Changing a nanobody against a BFN domain-containing protein, one candidate at a time

The target is a BFN domain-containing protein from Coriobacteriia: MSLKRMDIQTVVVGGGPISSVIVLRLHDPRGVSSLSLPIKIGTIEASAISLGIDQESTERPLTHDLLRSVLDSLDADIKSVRIVGVRGTTFFSQIELISKEGEHIYVDARPSDAIALAVRTNAPIFADESVLEIAAAPDFTDVEKDVHAQEFEEFRQFIEGVSPEDFS
The starting nanobody, the first parent: QVQLVESGGGLVQPRGSLRLSCAASGFTDEIFYMSWYRQAPGKEREMVSTIWIDVGLTNYSDSVKGRFTISRDNAKNTVYLHMNSLKPEDTAVYYCNAKAGLLSPWGQGTQVTVSS

Modelled complex:
Amino acid sequence: MSLKRMDIQTVVVGGGPISSVIVLRLHDPRGVSSLSLPIKIGTIEASAISLGIDQESTERPLTHDLLRSVLDSLDADIKSVRIVGVRGTTFFSQIELISKEGEHIYVDARPSDAIALAVRTNAPIFADESVLEIAAAPDFTDVEKDVHAQEFEEFRQFIEGVSPEDFS
Amino acid sequence: QVQLVESGGGLVQPRGSLRLSCAASGFTDEIFYMSWYRQAPGKEREMVSTIWIDVGLTNYSDSVKGRFTISRDNAKNTVYLHMNSLKPEDTAVYYCNAKAGLLSPWGQGTQVTVSS
Repeated sequence: MSLKRMDIQTVVVGGGPISSVIVLRLHDPRGVSSLSLPIKIGTIEASAISLGIDQESTERPLTHDLLRSVLDSLDADIKSVRIVGVRGTTFFSQIELISKEGEHIYVDARPSDAIALAVRTNAPIFADESVLEIAAAPDFTDVEKDVHAQEFEEFRQFIEGVSPEDFS
Repeated sequence: QVQLVESGGGLVQPRGSLRLSCAASGFTDEIFYMSWYRQAPGKEREMVSTIWIDVGLTNYSDSVKGRFTISRDNAKNTVYLHMNSLKPEDTAVYYCNAKAGLLSPWGQGTQVTVSS
């Protein structure tokens, strides 16, 4: 409905049980950005996005490189990637294609796959204003996983000498 | 009857510590994030810290970075704000906010006063 341009702020590639996250930031050419949108993604997909950002070449094409090649073979272009909805904590996105004949085609995709293609094709990333209203929060300038905060609280709970200044 | 209840405020000496708590109850939708805001007299409410519950990311305003830590207790549906190295400038009413679906409720606030 009302699409807002987004930038990739960071990609956190998790390992093993630790989740991976892509953080999008509302584009603000004045540099006073106010909103960030973190989206939980798979670790394999986080790696694919990271590799696409670095534009690293491998001996064998990754799955998202293959998807790009298929689109190129059909003379289709990626015009944009759009985060169009959220239900619970699950985000929905679309890839906007322009066919050889100039038709606009919308393909449902996971945000992780859509963004992996966007970074490889330099397509702009958008989010619908309704998604930002539901899920975006104040800007993340230094993003940290909560693991450290949970460990800190568990440590405090294990030390028996909680001082009076820790209570009010 | 969604509720957020803050506690842990009080009077503290400079360079002291406090722990604020925000207990959430009555939510039927999953909470996306919980935040602490504060409002000093004559000033606008400002963000202090946010924690995204599902993904576990945290954020801090520059004024509290390195001194405050936000955390959660997965079992109790509660978030904490651990405030260390407190300064007179940290004196404010601290409010808890949560975002769950279309709801964005606020708690009643808890007063933190750092004596000068």
Every structure and every binding effect described here is computed, not measured. Residues are numbered sequentially along each chain shown.

What happens when two neighbors in the nanobody's CDR2 loop change together, T50V and W52L? The pair is computed to be favorable, so this candidate becomes the parent. In the starting design, Thr50 has no steady contact with the target, while Trp52 packs on the target's Pro38 and Phe140. Val50 now packs on Phe140, and Leu52 keeps both of tryptophan's contacts. The binder's Glu30, in CDR1, also gains a hydrogen bond to the target's Thr89. A nonpolar valine probably suits the greasy surface of Phe140 better than a polar threonine does, though the two changes can't be credited separately.

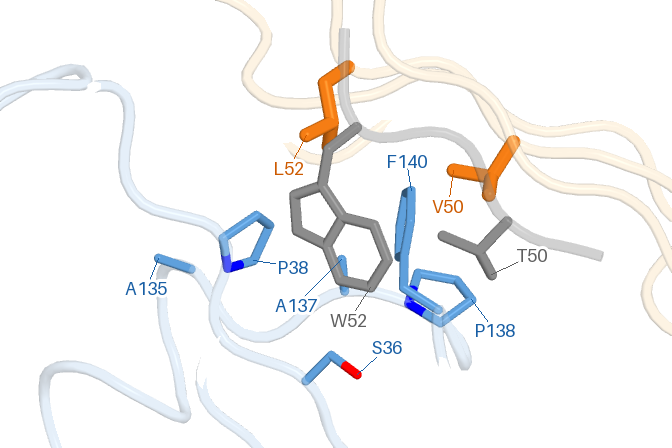
T50V and W52L beside the target's Pro38, Ala137, Pro138 and Phe140, with the old side chains in gray, the new ones in orange and the target in blue. Throughout, dashed lines are the polar contacts of just the one model drawn; the description keeps to bonds found in a majority of the models.

Can CDR2 take a large aromatic residue at position 56, through G56F? This change is expected to hurt, and the parent stays. Gly56 makes only slight contact with the target's Ile18 and Gln150. Phe56 packs on Glu154, but the pose shifts and the neighboring Val55 loses its backbone-to-backbone hydrogen bond with the target's Ser19. The likely reason is size: a bulky ring where there was no side chain may disturb the loop beside it.

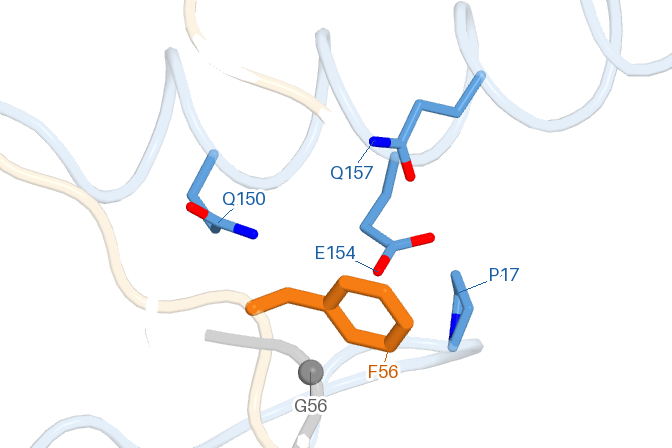
G56F with the target's Pro17, Gln150, Glu154 and Gln157.

What if three loops change at once, with Y33R in CDR1, L57P in CDR2 and L102Y in CDR3? The combination is predicted to destabilize the complex strongly, and it is not carried forward. In the parent, Tyr33 packs on the target's Ala137 and Pro138, Leu57 on Phe140 and Val143, and Leu102 on Glu133 and Ile134. The model finds no reliable placement for the new candidate, so its contacts can't be read. Putting a charged arginine against nonpolar Ala137 and Pro138 may be part of the problem, but the three changes can't be separated.

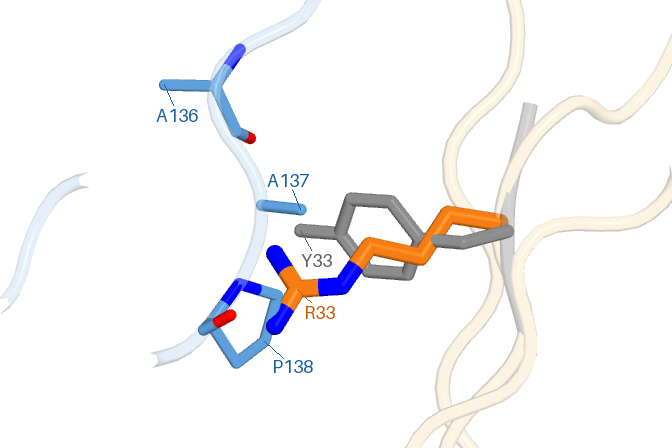
Y33R, laid onto the parent's pose, near the target's Ala136, Ala137 and Pro138.

How does the parent respond to F32L in CDR1 together with L52Y and G56Y in CDR2? The trio is computed to be unfavorable, so the parent remains. Phe32 packs on the target's Thr89, Phe91 and Ala135, whereas Leu32 keeps only Ala135. Tyr52 holds on to Pro38 but exchanges Phe140 for Ala137, and Tyr56 has no steady contact. Tyr33 gains a hydrogen bond to the backbone of Ala136, while Val55 loses both its packing on Ser19 and its backbone hydrogen bond there. Leucine lacks phenylalanine's broad ring, which may explain the lost contacts at position 32, but the blame is shared among three changes.

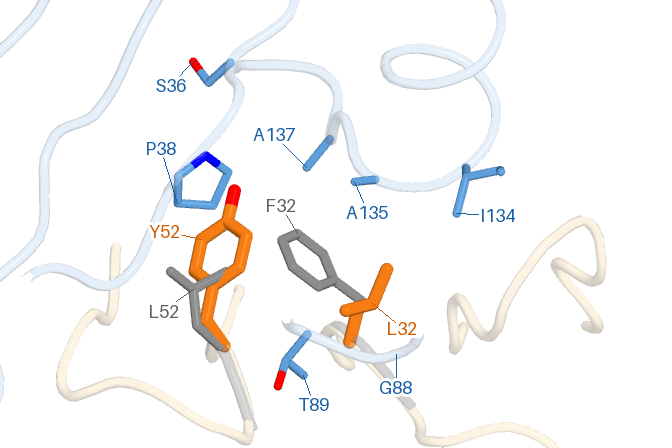
F32L and L52Y in the new pose, with the target's Pro38, Thr89, Ala135 and Ala137 among the residues drawn.

Does position 33 need its tyrosine, or will a flexible nonpolar residue do, as in Y33M? The change is predicted to destabilize the complex by a wide margin, and the parent is kept. Tyr33 packs on the target's Ala137 and Pro138; with Met33 the model gives no dependable pose. Because this is the only change, the loss belongs to position 33. Methionine is nonpolar but has no aromatic ring, which suggests the ring matters here.

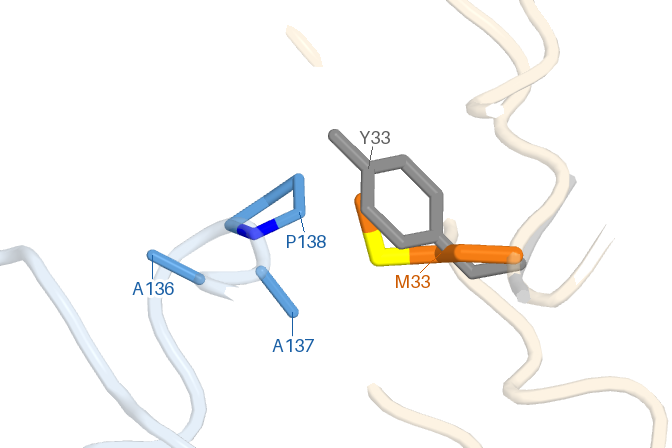
Y33M, laid onto the parent's pose, near the target's Ala136, Ala137 and Pro138.

What do two smaller side chains do, with Y33V in CDR1 and N59S in CDR2? Together they are expected to hurt badly, and the parent stands. Tyr33 has the contacts just described, and Asn59 packs on the target's Phe140 while hydrogen bonding to the backbone of Asp139. No trustworthy pose emerges for the pair. Valine, like methionine, removes the ring at position 33, which could account for much of the loss; the share due to Ser59 is unknown.

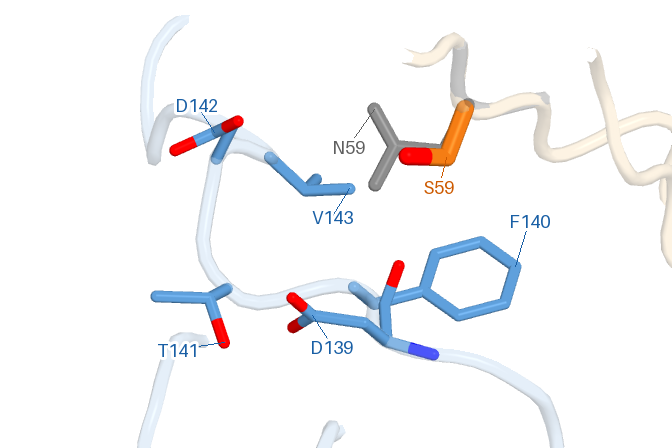
N59S, laid onto the parent's pose, with the target's Asp139, Phe140 and Val143 among the residues drawn.

Would an aromatic residue at position 59 make more of the target's Phe140, through N59F? It is computed to be unfavorable, and the parent is unchanged. Phe59 does pack on Phe140 and adds Val143, but the hydrogen bond from Asn59 to the backbone of Asp139 disappears and the pose shifts. A phenylalanine side chain can't form hydrogen bonds, so the extra nonpolar contact may not repay that loss.

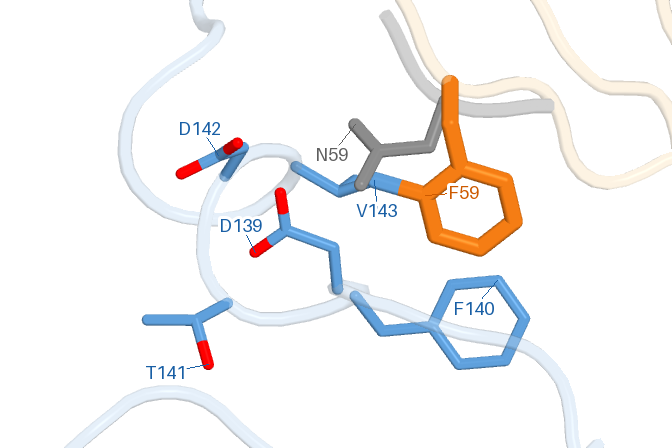
N59F with the target's Asp139, Phe140 and Val143 among the residues drawn.

And if CDR2 takes on two charges, with L57D and N59R? The pair is predicted to be strongly destabilizing, so it is dropped. Leu57 packs on the target's Phe140 and Val143, and Asn59 on Phe140. The model settles on no reliable arrangement for the replacements. Setting a charged aspartate against nonpolar Phe140 and Val143 is a plausible cause, but either change could be responsible.

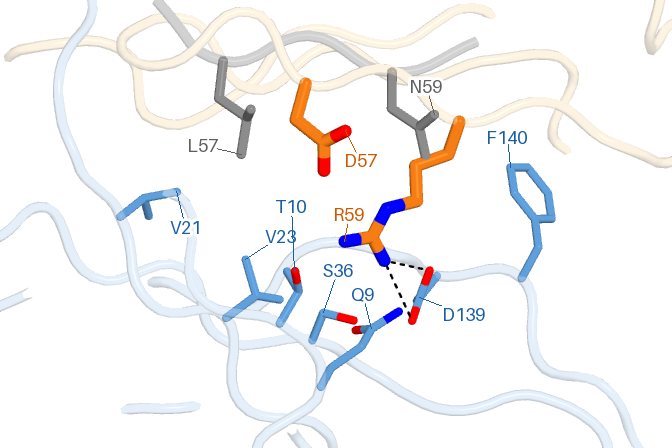
L57D and N59R, with the target's Val21, Asp139 and Phe140 among the residues drawn.

What follows when two acids and a glycine are replaced, by E30I in CDR1 and D54T and G56T in CDR2? This candidate is expected to hurt, and the parent holds its place. Glu30 hydrogen bonds to the target's Thr89; Ile30 packs on Gly88 and Thr89 instead. Asp54 forms a salt bridge with the target's Lys40, while Thr54 packs on Thr89. Thr56 has no steady contact, Phe32 no longer packs on Thr89, and Val55 again loses its contacts with Ser19. Removing the negative charge that faces Lys40 is a likely cost, though not one this trio isolates.

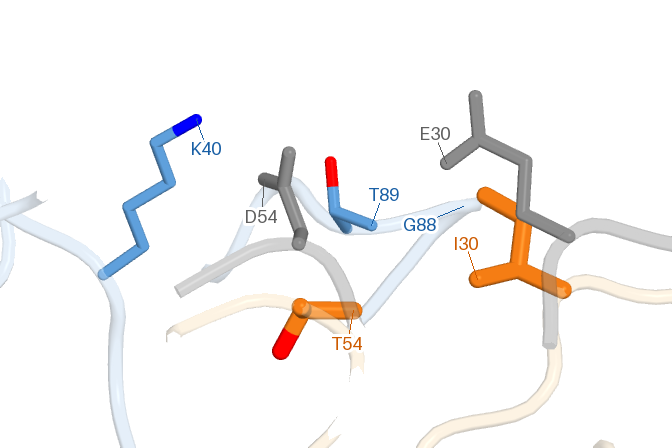
E30I and D54T near the target's Lys40, Gly88 and Thr89.

Does a residue away from the contact surface matter, as with D29F in CDR1? The change is computed to be unfavorable, and the parent is retained. Neither Asp29 nor Phe29 has a steady contact with the target, so the contacts do not explain the result.

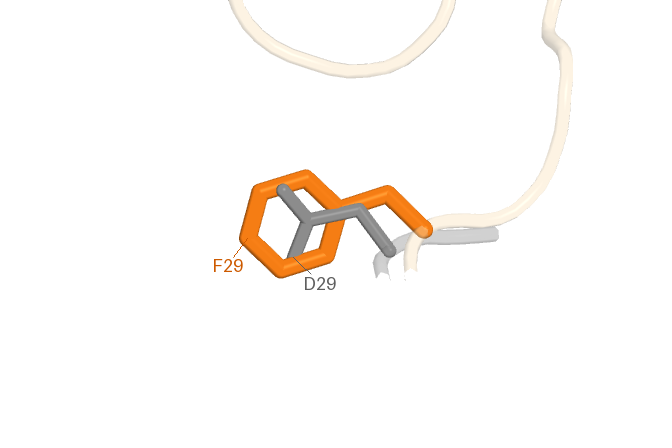
D29F, with no target residue close enough to be drawn.

What if position 58 in CDR2 gives up its side chain, through T58G? The change is predicted to stabilize the complex, and this candidate becomes the new parent. That is surprising on contacts alone: Thr58 hydrogen bonds to the target's Gln150, while Gly58 merely brushes Phe140. The contacts listed don't account for the gain.

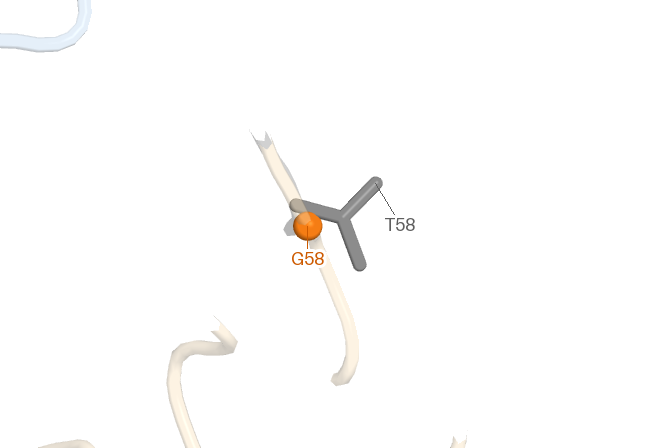
T58G in the new pose, with no target residue close enough to be drawn.

How does the new parent take V50M and D54E in CDR2 along with G101S in CDR3? The trio is expected to help, and it becomes the parent in turn. Val50 packs on the target's Pro138 and Phe140; Met50 packs on Ala137 and Phe140. Asp54 packs on Lys40 and forms a salt bridge with it, whereas Glu54 still packs there and adds a hydrogen bond to Thr89. Position 101 lies lightly against Glu133 and Ile134 before and after. The binder's framework Arg72 also gains a hydrogen bond to the backbone of Pro17. Glutamate keeps the negative charge near Lys40 on a longer side chain, which may help, but the credit can't be divided.

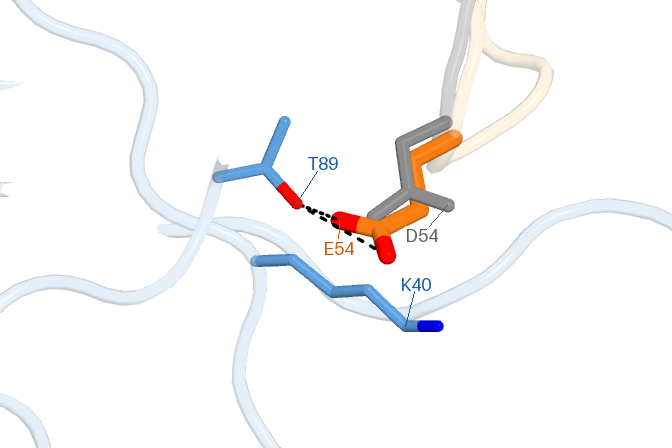
D54E with the target's Lys40 and Thr89.

Can other nonpolar residues stand in for two leucines, with L57M in CDR2 and L102V in CDR3? The pair is computed to be highly unfavorable, and the parent stays. Leu57 now packs on the target's Phe140, Glu144 and His148. Met57 shifts to Val12, Val21, Phe140, Val143 and Val147, a longer list that brings no predicted benefit. Leu102 packs on Glu133 and Ile134, but Val102 has no steady contact. Valine is smaller, which may explain that loss, though the pose also moves.

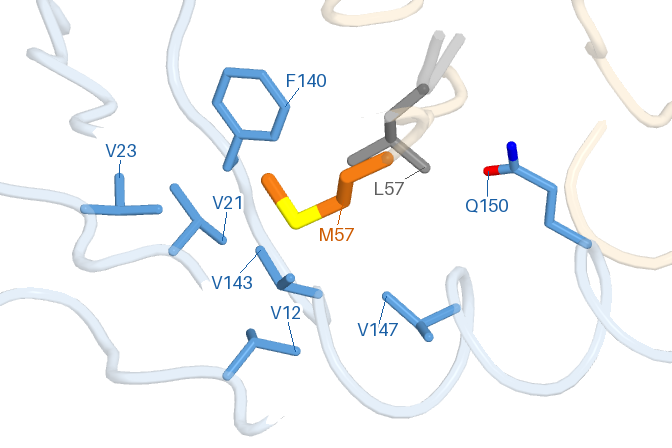
L57M with the target's Val12, Val21, Phe140, Val143 and Val147 among the residues drawn.

What do E54Q and G56Y in CDR2 do alongside S101A in CDR3? They are predicted to destabilize the complex severely, so none is kept. Gln54 packs on the target's Thr89 but loses both the packing on Lys40 and the hydrogen bond to Thr89. Tyr56 only grazes Pro17 and Glu154, and position 101 is little altered. Asn59 gains a hydrogen bond to the backbone of Asp139, yet Val55 loses its backbone hydrogen bond with Ser19 and Arg72 loses its bond to Pro17. Glutamine is neutral, so the missing charge near Lys40 may contribute to the combined result.

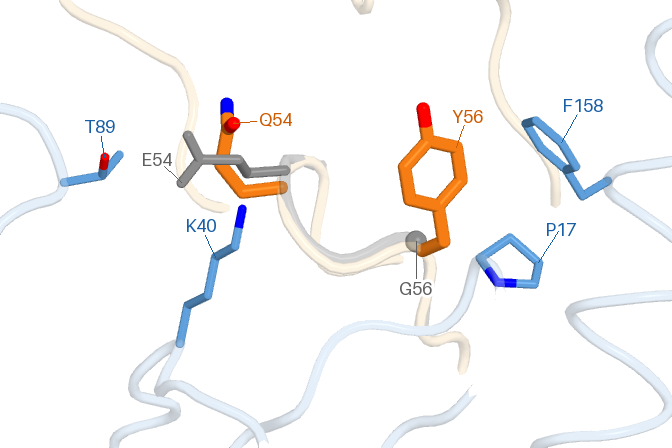
E54Q and G56Y in the new pose, with the target's Pro17, Lys40, Thr89 and Phe158.

Could a polar residue serve at position 32, with F32Q in CDR1 joined by L57I and G58T in CDR2? The set is expected to hurt a great deal, and the parent survives. Phe32 packs on the target's Val86, Thr89, Phe91, Ile134 and Ala135. Gln32 keeps only Ala135 and hydrogen bonds to the backbone of Gly88. Ile57 moves to Val21, Val143 and Val147, and Thr58 regains hydrogen bonding with Gln150. The Glu30 and Arg72 hydrogen bonds are lost. A polar side chain probably suits this largely nonpolar patch poorly, but three changes share the outcome.

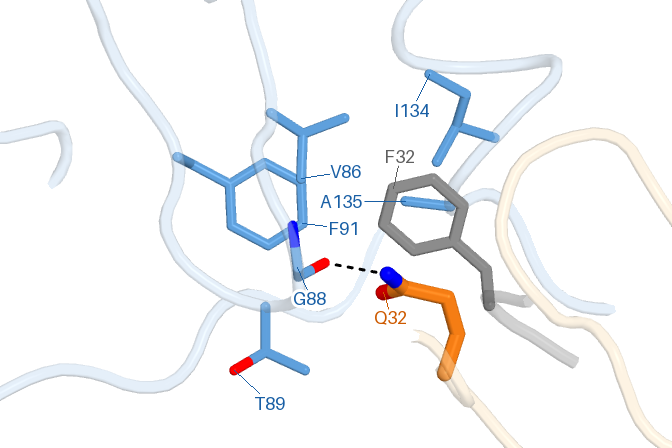
F32Q with the target's Val86, Thr89, Phe91, Ile134 and Ala135 among the residues drawn.

What if the ring at position 33 stays but its hydroxyl goes, with Y33F in CDR1, V55P in CDR2 and L102I in CDR3? The combination is computed to be very unfavorable, and the parent is kept. Val55 packs on the target's Ser19, Val21 and Lys40 and shares a backbone-to-backbone hydrogen bond with Ser19. No dependable pose is found for the new candidate. Proline lacks the backbone hydrogen that other residues can offer, which may matter at position 55, but this candidate can't show whether Phe33 alone would be tolerated.

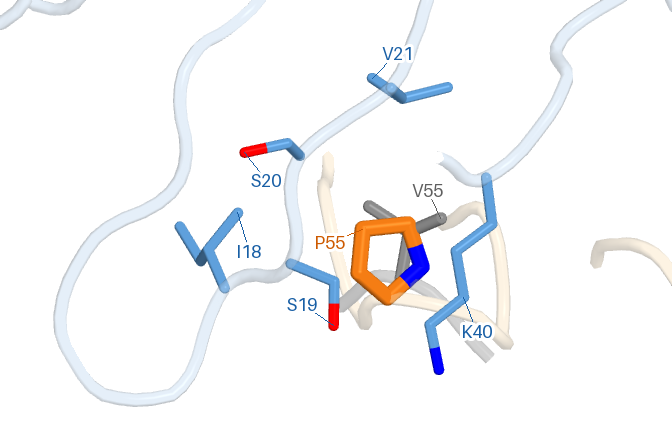
V55P, laid onto the parent's pose, with the target's Ser19, Val21 and Lys40 among the residues drawn.

Is charge needed at position 54, or is nonpolar packing enough, as in E54I? The change is predicted to destabilize the complex, and the parent remains. Ile54 packs on both Lys40 and Thr89, and Leu57 even gains contact with Val143, but the hydrogen bond to Thr89 is gone. With only this residue altered, the likely reason is the loss of a negative charge beside the positively charged Lys40.

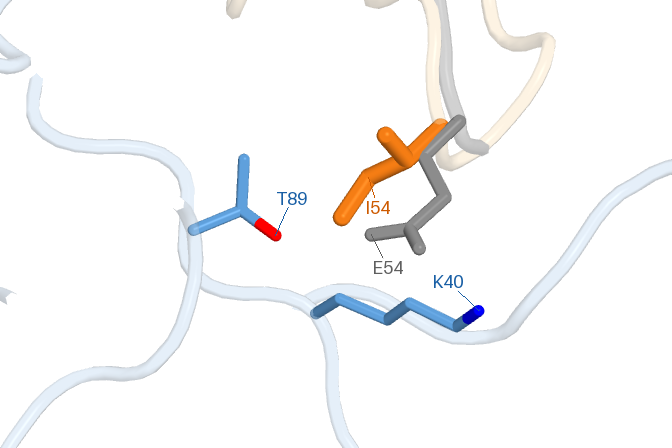
E54I in the new pose, with the target's Lys40 and Thr89.

Which design ends up best? It is the candidate that added V50M, D54E and G101S to the earlier W52L and T58G. It is predicted to bind far better than the starting nanobody, with moderate confidence in its interface.

The final design: QVQLVESGGGLVQPRGSLRLSCAASGFTDEIFYMSWYRQAPGKEREMVSMILIEVGLGNYSDSVKGRFTISRDNAKNTVYLHMNSLKPEDTAVYYCNAKASLLSPWGQGTQVTVSS

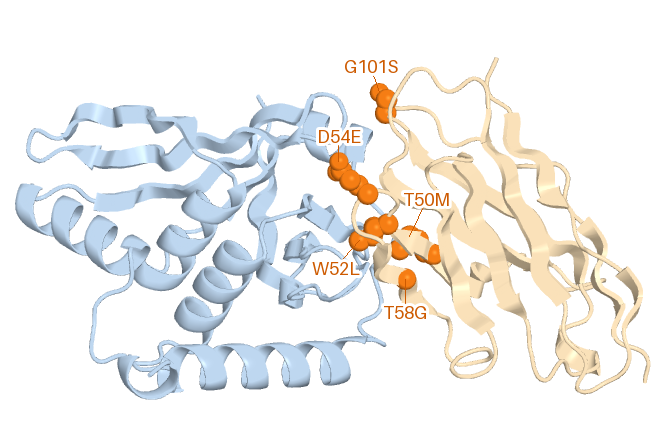
The whole final complex, with the target in pale blue, the binder in pale orange, and the side chains that differ from the start as orange spheres.

So what does this target want from a binder? The predictions favor an aromatic residue at 33, against Ala137 and Pro138. Tyrosine is the safe choice, since methionine alone fails there and phenylalanine was tried only in company. They also favor phenylalanine at 32, facing the patch around Thr89, Phe91 and Ala135, and nonpolar side chains at 50 and 52 near Phe140. Leucine looks best at 57 and 102, although every replacement there came with other changes.

Position 54 favors an acid beside Lys40: every neutral replacement is predicted to be worse, and isoleucine shows this on its own. Position 56 favors glycine, because each larger residue tried there coincides with the loss of Val55's backbone bond to Ser19. Glycine also does well at 58, for reasons the contacts leave open. Asparagine is favored at 59, though its hydrogen bond to Asp139 is absent from the final design and so may not be essential.

What should be avoided is bulk at 56, loss of the ring at 33 and loss of the negative charge at 54. A longer list of contacts is not a reliable sign of a better design, as N59F and E54I both show.